# Nanobody substitutions against a bacterial DUF4357 domain-containing protein

Target sequence: MLQEFIGNARLLVNTLGYKSFDTLEESSVGQQDEPTCFFIKTAKGADARGLVVADGFAVLKGSAIAASVVPSMAKSLSRLRDSLFEKGIVDAEFHFVKDHIFTSPSLAASVVLGRNANGRAVWKTAGNRALRDVEEDGLA

Starting nanobody, numbered sequentially along the chain: QVQLVESGGGLVQPRGSLRLSCAASGFDLAYYPPSWYRQAPGKEREMVSTIIPSGKPINYSDSVKGRFTISRDNAKNTVYLHMNSLKPEDTAVYYCNAGGKKRGPWGQGTQVTVSS

Folding the sequences together gives this model.
């Protein structure tokens, strides 16, 4: 059996809730087949869902990015946000119309929030646990 | 107080031109993505165009592409809609909005009438 017990990448390509061959029968401790979902939600319009994936961090279809940005936002982040609109990945209502993989959780969070952000701190589970804490509790 | 004020509407002949202005007060428009909307009699309010904080237009409705241009002047805290080649179908009340998703703040609107 080459399956990891906890926290190894569960590939989720285009939709939330995909299941893969990852965990076989558990005898006493529950094991999830589904990847842990992380959230950002703010009063300023960010409302995003994301997953850790093998090659980065996926922001899921239907996620909203903040429409307003901060004055100090880096030009490279501004150009990245512009390119998402130009490529049709984010629509004129500021929602992802398809899943998109960013190279890191911090880059994904920064795009979503319209400011620099520490993704390991700001991406949180439904139980309000930061990505950092989830990774430290049992994920390699 | 947060406020948007549209101006520049009026009566214009077909194929004419008009520039609408939306002046913001009480907040800095430079960090927002203002949109122009319009509402023709008996129709729902529809998005015309949006300009994001970087200054890039990201949406024009198909009915106005190539004829209308959205722009902004951050020093004047103002967004513009430059309207060329006007048609009777462009007759509507034009509104600006700073929040994007039809959320406030809204301006009071400015009437554009293109004679038939």
């Amino acid at each position: 059996m080459l399956q990891e017990f906890i926290g190894n990448a569960r590939l989720l390509v285009n939709t939330l809730g995909y299941k893969s061959f990852d965990t076989l029968e558990e005898s006493s401790v529950g094991q999830q087949d589904e990847p842990t979902c992380f959230f950002i939600k703010t009063a300023k319009g960010a409302d995003a869902r994301g997953l850790v994936v093998a090659d980065g961090f996926a922001v899921l279809k239907g996620s909203a990015i903040a429409a307003s940005v901060v004055p100090s936002m880096a030009k490279s982040l501004s150009r990245l946000r512009d390119s998402l609109f130009e490529k049709g990945i984010v629509d004129a209502e500021f929602h992802f119309v398809k899943d998109h993989i960013f190279t890191s959780p911090s880059l994904a969070a920064s795009v979503v929030l319209g400011r620099n952000a520490n993704g390991r701190a700001v991406w949180k589970t439904a139980g309000n646990r930061a990505l950092r804490d989830v990774e430290e509790d049992g994920l390699a | 107080q947060v406020q948007l004020v549209e101006s520049g509407g009026g009566l214009v002949q077909p194929r004419g031109s008009l520039r609408l202005s939306c002046a913001a007060s009480g907040f800095d428009l430079a960090y927002y993505p203002p949109s122009w909307y319009r509402q023709a009699p008996g129709k729902e309010r529809e998005m015309v165009s949006t300009i994001i904080p970087s200054g890039k237009p990201i949406n024009y409705s198909d009915s106005v592409k190539g004829r209308f241009t959205i722009s902004r002047d951050n020093a004047k805290n103002t967004v513009y809609l430059h309207m060329n080649s006007l048609k009777p179908e462009d007759t509507a009340v034009y509104y600006c909005n700073a929040g994007g998703k039809k959320r406030g703040p809204w301006g009071q609107g400015t009437q554009v009438t293109v004679s038939s």

Every structure and outcome here is a computed prediction, and none rests on a binding measurement.

## Round 1: Ser54 to Pro

Q: The binder's Ser54, in CDR2, hydrogen-bonds to Asp82 on a target helix. What does proline do here?

A: Computed binding goes down, so the starting sequence remains the working design. The variant has no reliable pose, but proline lacks a hydrogen-bond donor, which may explain the loss.

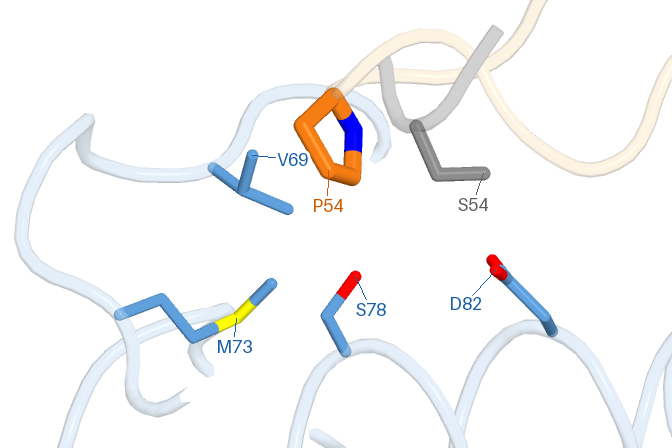
Ser54 to Pro near target Val69 and Asp82, with the old side chain gray, the new one orange and target residues blue. The close-ups each come from a single predicted structure, whose polar contacts are dashed; the text goes by what most predictions agree on, which may be fewer bonds.

## Round 2: Ser54 to Tyr

Q: Can tyrosine's hydroxyl stand in for the one that binder Ser54 offers target Asp82?

A: The variant scores below the working design, and its placement is uncertain. Tyrosine holds its hydroxyl much farther from the backbone, perhaps too far to serve the same partner.

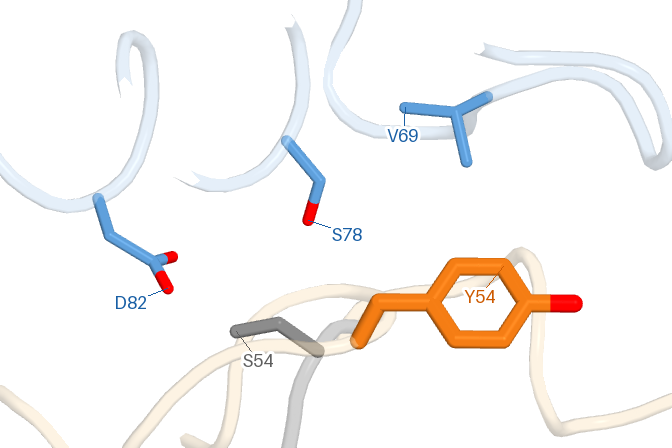
Ser54 to Tyr, with target Val69, Ser78 and Asp82.

## Round 3: Ser54 to Trp

Q: What if a broad tryptophan ring replaces binder Ser54 and its hydrogen bond to target Asp82?

A: This is expected to hurt. No dependable pose emerges, though the ring's NH would probably be poorly placed to copy serine's bond.

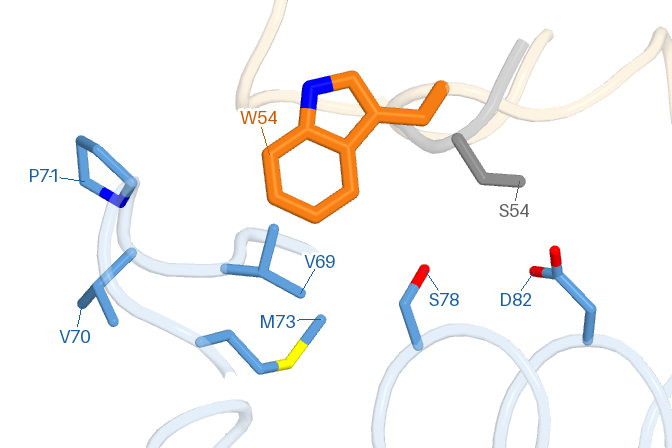
Ser54 to Trp, with target Val69, Pro71 and Asp82.

## Round 4: Ser54 to Ile

Q: How does nonpolar isoleucine compare with binder Ser54 as a neighbor for target Asp82?

A: It is predicted to diminish binding, again without a settled pose, and Ser54 stays. Together, these substitutions suggest that a small polar side chain suits this spot in the starting design.

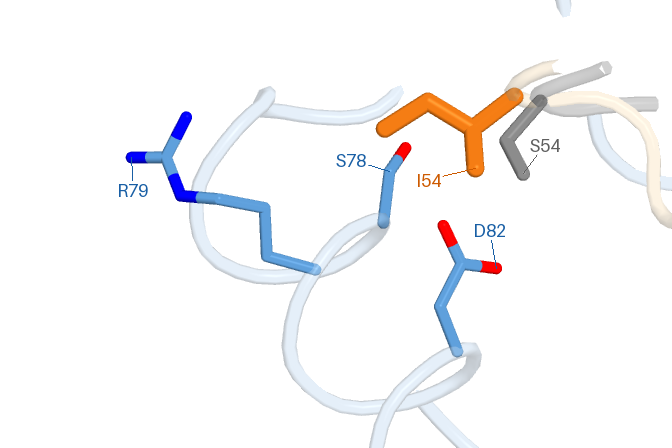
Ser54 to Ile, with target Ser78, Arg79 and Asp82.

## Round 5: Asn59 to Gln

Q: The binder's Asn59, in CDR2, rests against Ala92 in a target loop. Does lengthening it to glutamine matter?

A: Computed binding barely moves, and Asn59 is kept. The variant cannot be placed with confidence, so its contacts offer no explanation.

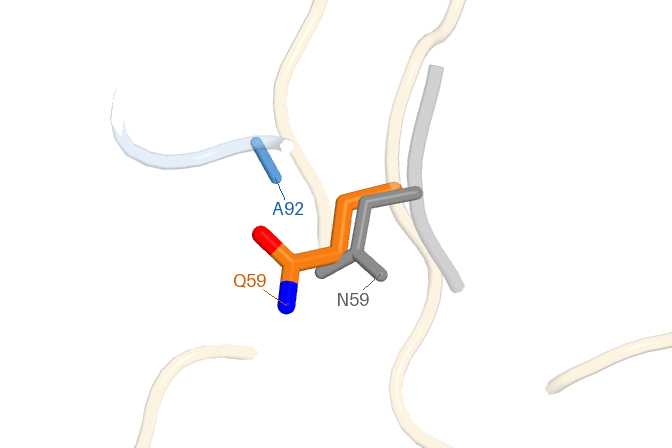
Asn59 to Gln beside target Ala92.

## Round 6: Pro53 to Asp

Q: Binder Pro53, in CDR2, lies against Val69 in a target loop. How does aspartate fare there?

A: It scores below the working design and is dropped. The pose is unresolved, but a charge is plausibly a poor partner for valine, and losing proline may loosen CDR2.

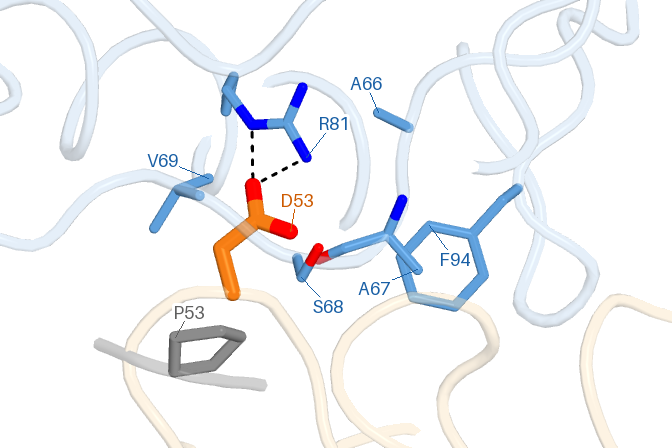
Pro53 to Asp, with target Ser68, Val69 and Arg81.

## Round 7: Asn59 to Val

Q: What comes of swapping binder Asn59, which touches target Ala92, for hydrophobic valine?

A: The two designs score about level, so the working design is unchanged. Valine also touches Ala92, suggesting that this contact does not depend on an amide.

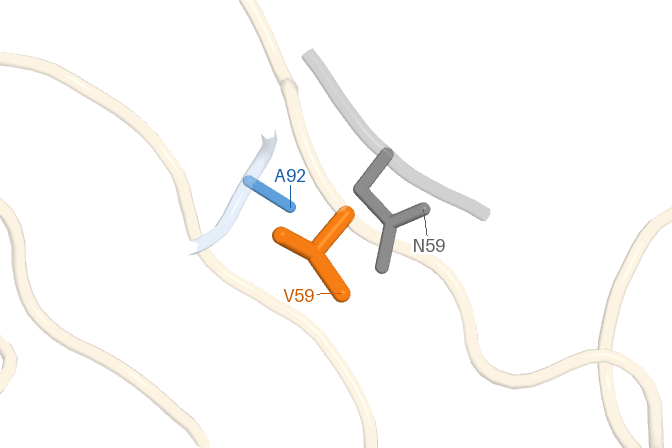
Asn59 to Val beside target Ala92.

## Round 8: Ile58 to Glu

Q: The binder's Ile58, in CDR2, sits against target Phe85, Ala92 and Phe94. What is the effect of glutamate?

A: Computed binding goes down, and Ile58 stays. There is no trustworthy pose, but a carboxylate on this nonpolar patch would probably give up water without gaining a polar partner.

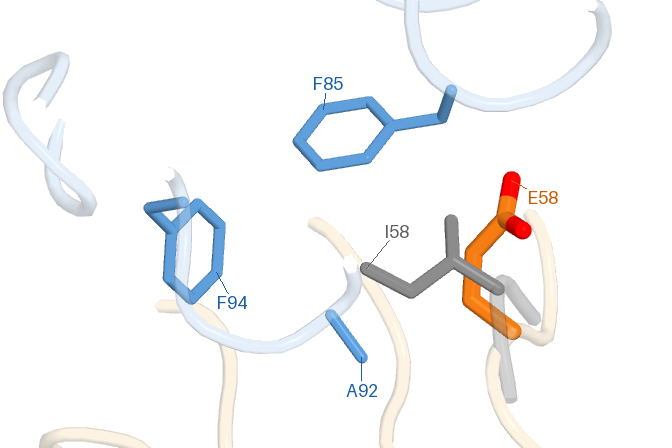
Ile58 to Glu, overlaid on the earlier design's pose, with target Phe85, Ala92 and Phe94.

## Round 9: Lys56 to Tyr

Q: Binder Lys56, in CDR2, touches Asp82 and forms a salt bridge with Glu86 on the target helix. What happens with tyrosine?

A: Predicted binding holds roughly steady, and lysine is retained. Tyrosine leans on Glu86 without the salt bridge or the Asp82 contact, so the charge pair appears dispensable.

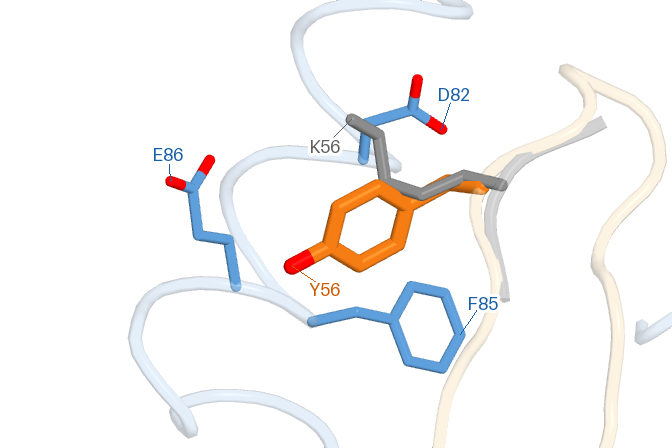
Lys56 to Tyr, with target Asp82, Phe85 and Glu86.

## Round 10: Tyr31 to His

Q: The binder's Tyr31, in CDR1, makes a backbone-to-backbone hydrogen bond with target Val69 and lies against Pro71. How does histidine compare?

A: The substitution is expected to hurt and is set aside. Its pose is uncertain, although the smaller, more polar ring may match Pro71 less well.

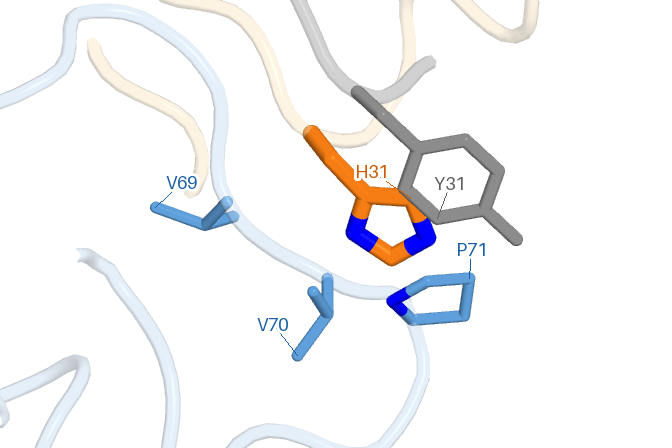
Tyr31 to His, with target Val69, Val70 and Pro71.

## Round 11: Pro33 to Phe

Q: Binder Pro33, in CDR1, contacts target Ala67 and Phe94. What does a phenylalanine ring do in its place?

A: The variant scores below the working design, which is still the starting sequence. With no reliable pose, the contacts cannot say why.

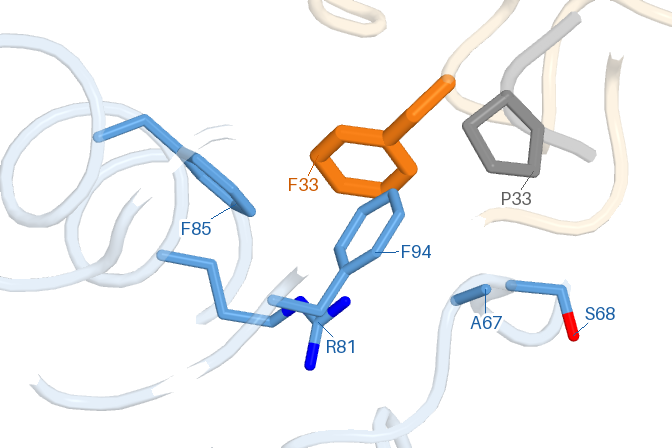
Pro33 to Phe, with target Ala67, Arg81, Phe85 and Phe94.

## Round 12: Lys101 to Arg

Q: The binder's Lys101, in CDR3, has no consistent contact with the target. Does arginine, with the same charge, change anything?

A: Arginine is predicted to boost binding and enters the working design. It hydrogen-bonds to the backbone of Gly45 in a target strand and lies against target Glu93, Phe94 and His95. Its longer reach and flat guanidinium group, rich in donors, probably allow contacts that lysine cannot hold.

Elsewhere, binder Tyr31 now nestles against target Val69, and binder Arg103 hydrogen-bonds to the target's Ala43 backbone. Binder Lys56 loses touch with target Asp82.

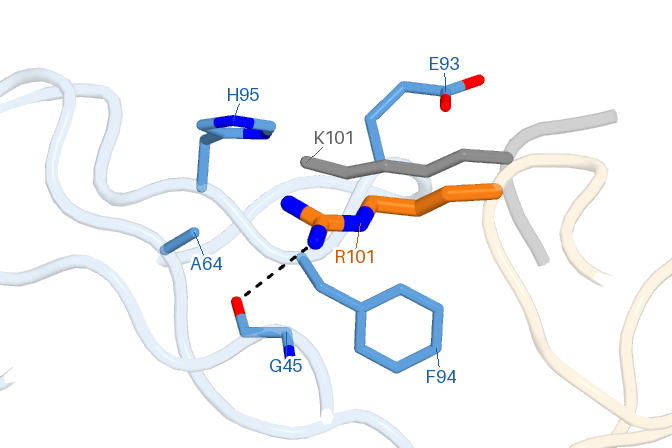
Lys101 to Arg, with target Gly45, Glu93, Phe94 and His95.

## Round 13: Pro33 to Tyr

Q: With Arg101 in place, how does tyrosine compare with binder Pro33, the neighbor of target Ala67 and Phe94?

A: Computed binding goes up sharply, and this becomes the working design. Tyr33 keeps both contacts, adds target Ser68 and Phe85, and hydrogen-bonds to target Arg81. The ring seems to fill the space between the target's loops and helix while the hydroxyl anchors it.

Binder Ile52 also gains a contact with target Glu86. The binder's Ser54 bond to Asp82 and Asn59 contact with Ala92 both disappear, so neither appears essential now.

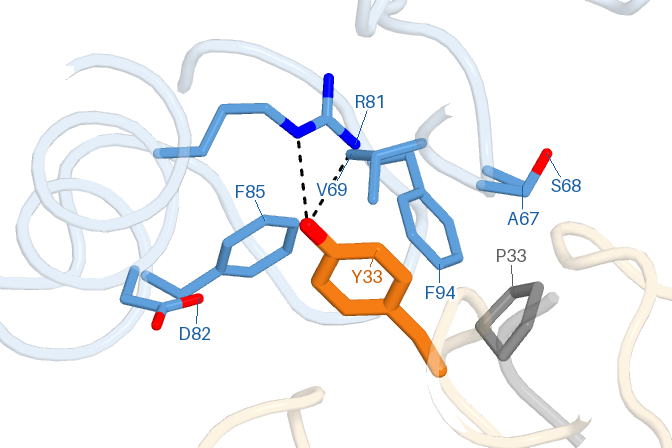
Pro33 to Tyr, with target Ala67, Ser68, Arg81, Phe85 and Phe94.

## Round 14: Tyr33 to Trp

Q: Binder Tyr33 touches target Ala67, Ser68, Phe85 and Phe94 and hydrogen-bonds to Arg81. What does the larger tryptophan do?

A: It scores far below the working design and is discarded. No firm pose is found, but tryptophan has a different shape and no oxygen to accept a bond from Arg81, and either could matter.

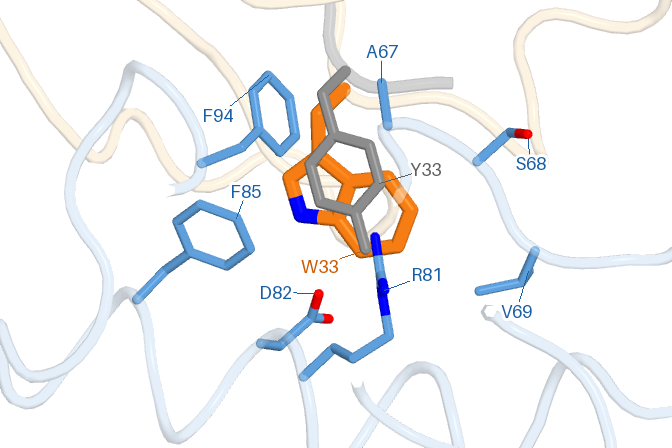
Tyr33 to Trp, with target Ala67, Arg81, Phe85 and Phe94.

## Round 15: Tyr31 to Trp

Q: Binder Tyr31 now rests on target Val69 and Pro71 and retains its backbone bond to Val69. How does tryptophan fare here?

A: It is predicted to diminish binding, so Tyr31 stays. Tryptophan makes the same contacts, backbone bond included, which leaves the decline unexplained.

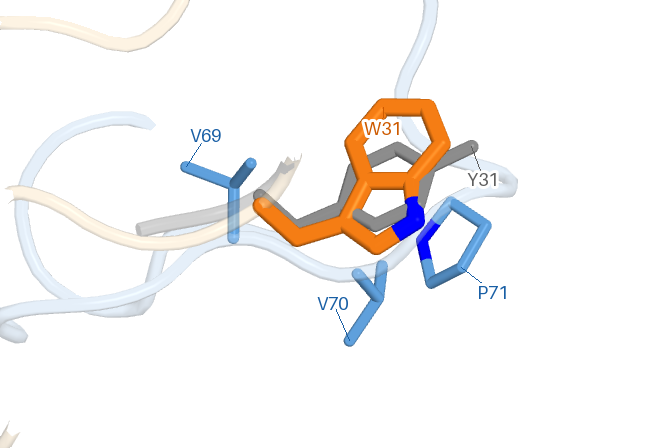
Tyr31 to Trp, with target Val69, Val70 and Pro71.

## Round 16: Tyr33 to Phe

Q: Binder Tyr33 sets its ring against target Ala67, Ser68, Phe85 and Phe94 and hydrogen-bonds to Arg81. What if it becomes phenylalanine?

A: This is expected to hurt badly, and tyrosine is kept. The variant has no dependable pose, but it differs only by the hydroxyl, which points to the Arg81 bond as important. That would also fit phenylalanine's result in round 11.

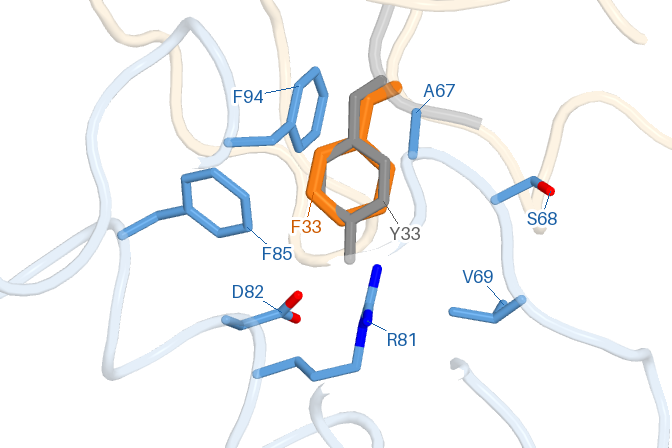
Tyr33 to Phe, with target Ala67, Arg81, Phe85 and Phe94.

## Round 17: Arg101 to Val

Q: In the working design, binder Arg101 hydrogen-bonds to the backbones of target Gly45, Ile65 and Glu93 and lies against Glu93 and Phe94. What does valine do instead?

A: Computed binding goes down, and Arg101 remains. Valine holds no lasting contact with the target, probably because it is short and its side chain has no donors.

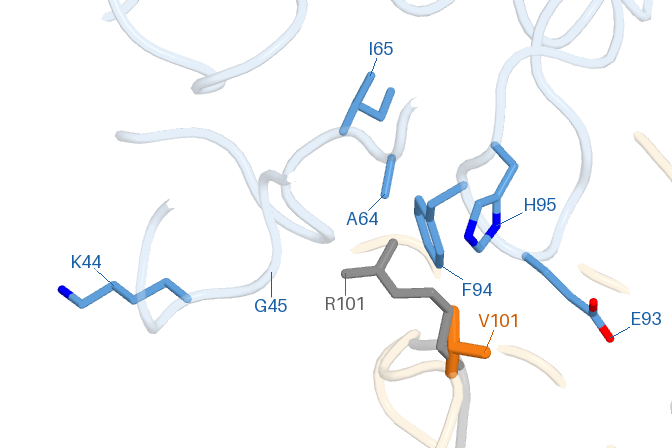
Arg101 to Val, with target Gly45, Ile65, Glu93 and Phe94.

## The final design

The best design comes from round 13 and carries Lys101 to Arg and Pro33 to Tyr. It scores far above the start, and its interface is predicted with confidence.

Final sequence: QVQLVESGGGLVQPRGSLRLSCAASGFDLAYYYPSWYRQAPGKEREMVSTIIPSGKPINYSDSVKGRFTISRDNAKNTVYLHMNSLKPEDTAVYYCNAGGRKRGPWGQGTQVTVSS

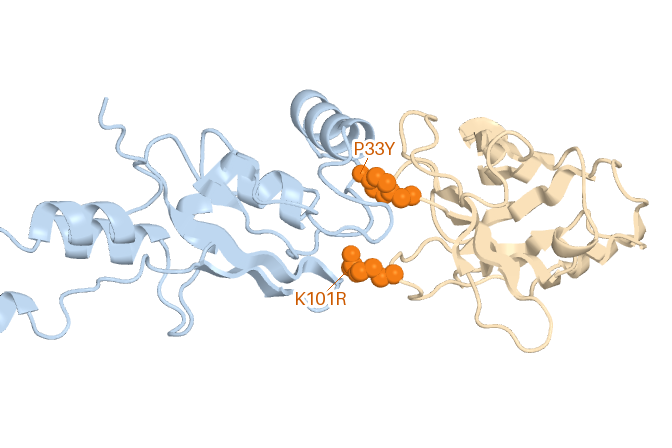
The whole final complex, with the target pale blue, the binder pale orange and the side chains changed by Pro33 to Tyr and Lys101 to Arg as orange spheres.

## What this target wants from a binder

The predictions favor tyrosine at binder position 33, with its ring against target Ala67, Ser68, Phe85 and Phe94 and its hydroxyl bonded to Arg81. At position 101 they favor arginine, which reaches the target backbone at Gly45, Ile65 and Glu93. Lysine's matching charge is not enough.

Around these anchors, the favored binder keeps Tyr31 against target Val69 and Pro71, and hydrophobic Ile58 against Phe85 and Ala92. Binder Tyr32 on target Ser68, Met47 on Ala92 and Ile52 along the helix also contribute contacts, but were never varied. Positions 56 and 59 appear tolerant, at least in the starting design.

The predictions argue against phenylalanine or tryptophan at 33, histidine or tryptophan at 31, and valine at 101. In the starting design they also disfavor acidic residues at 53 and 58, which face nonpolar target surface, and proline or bulky residues in place of Ser54.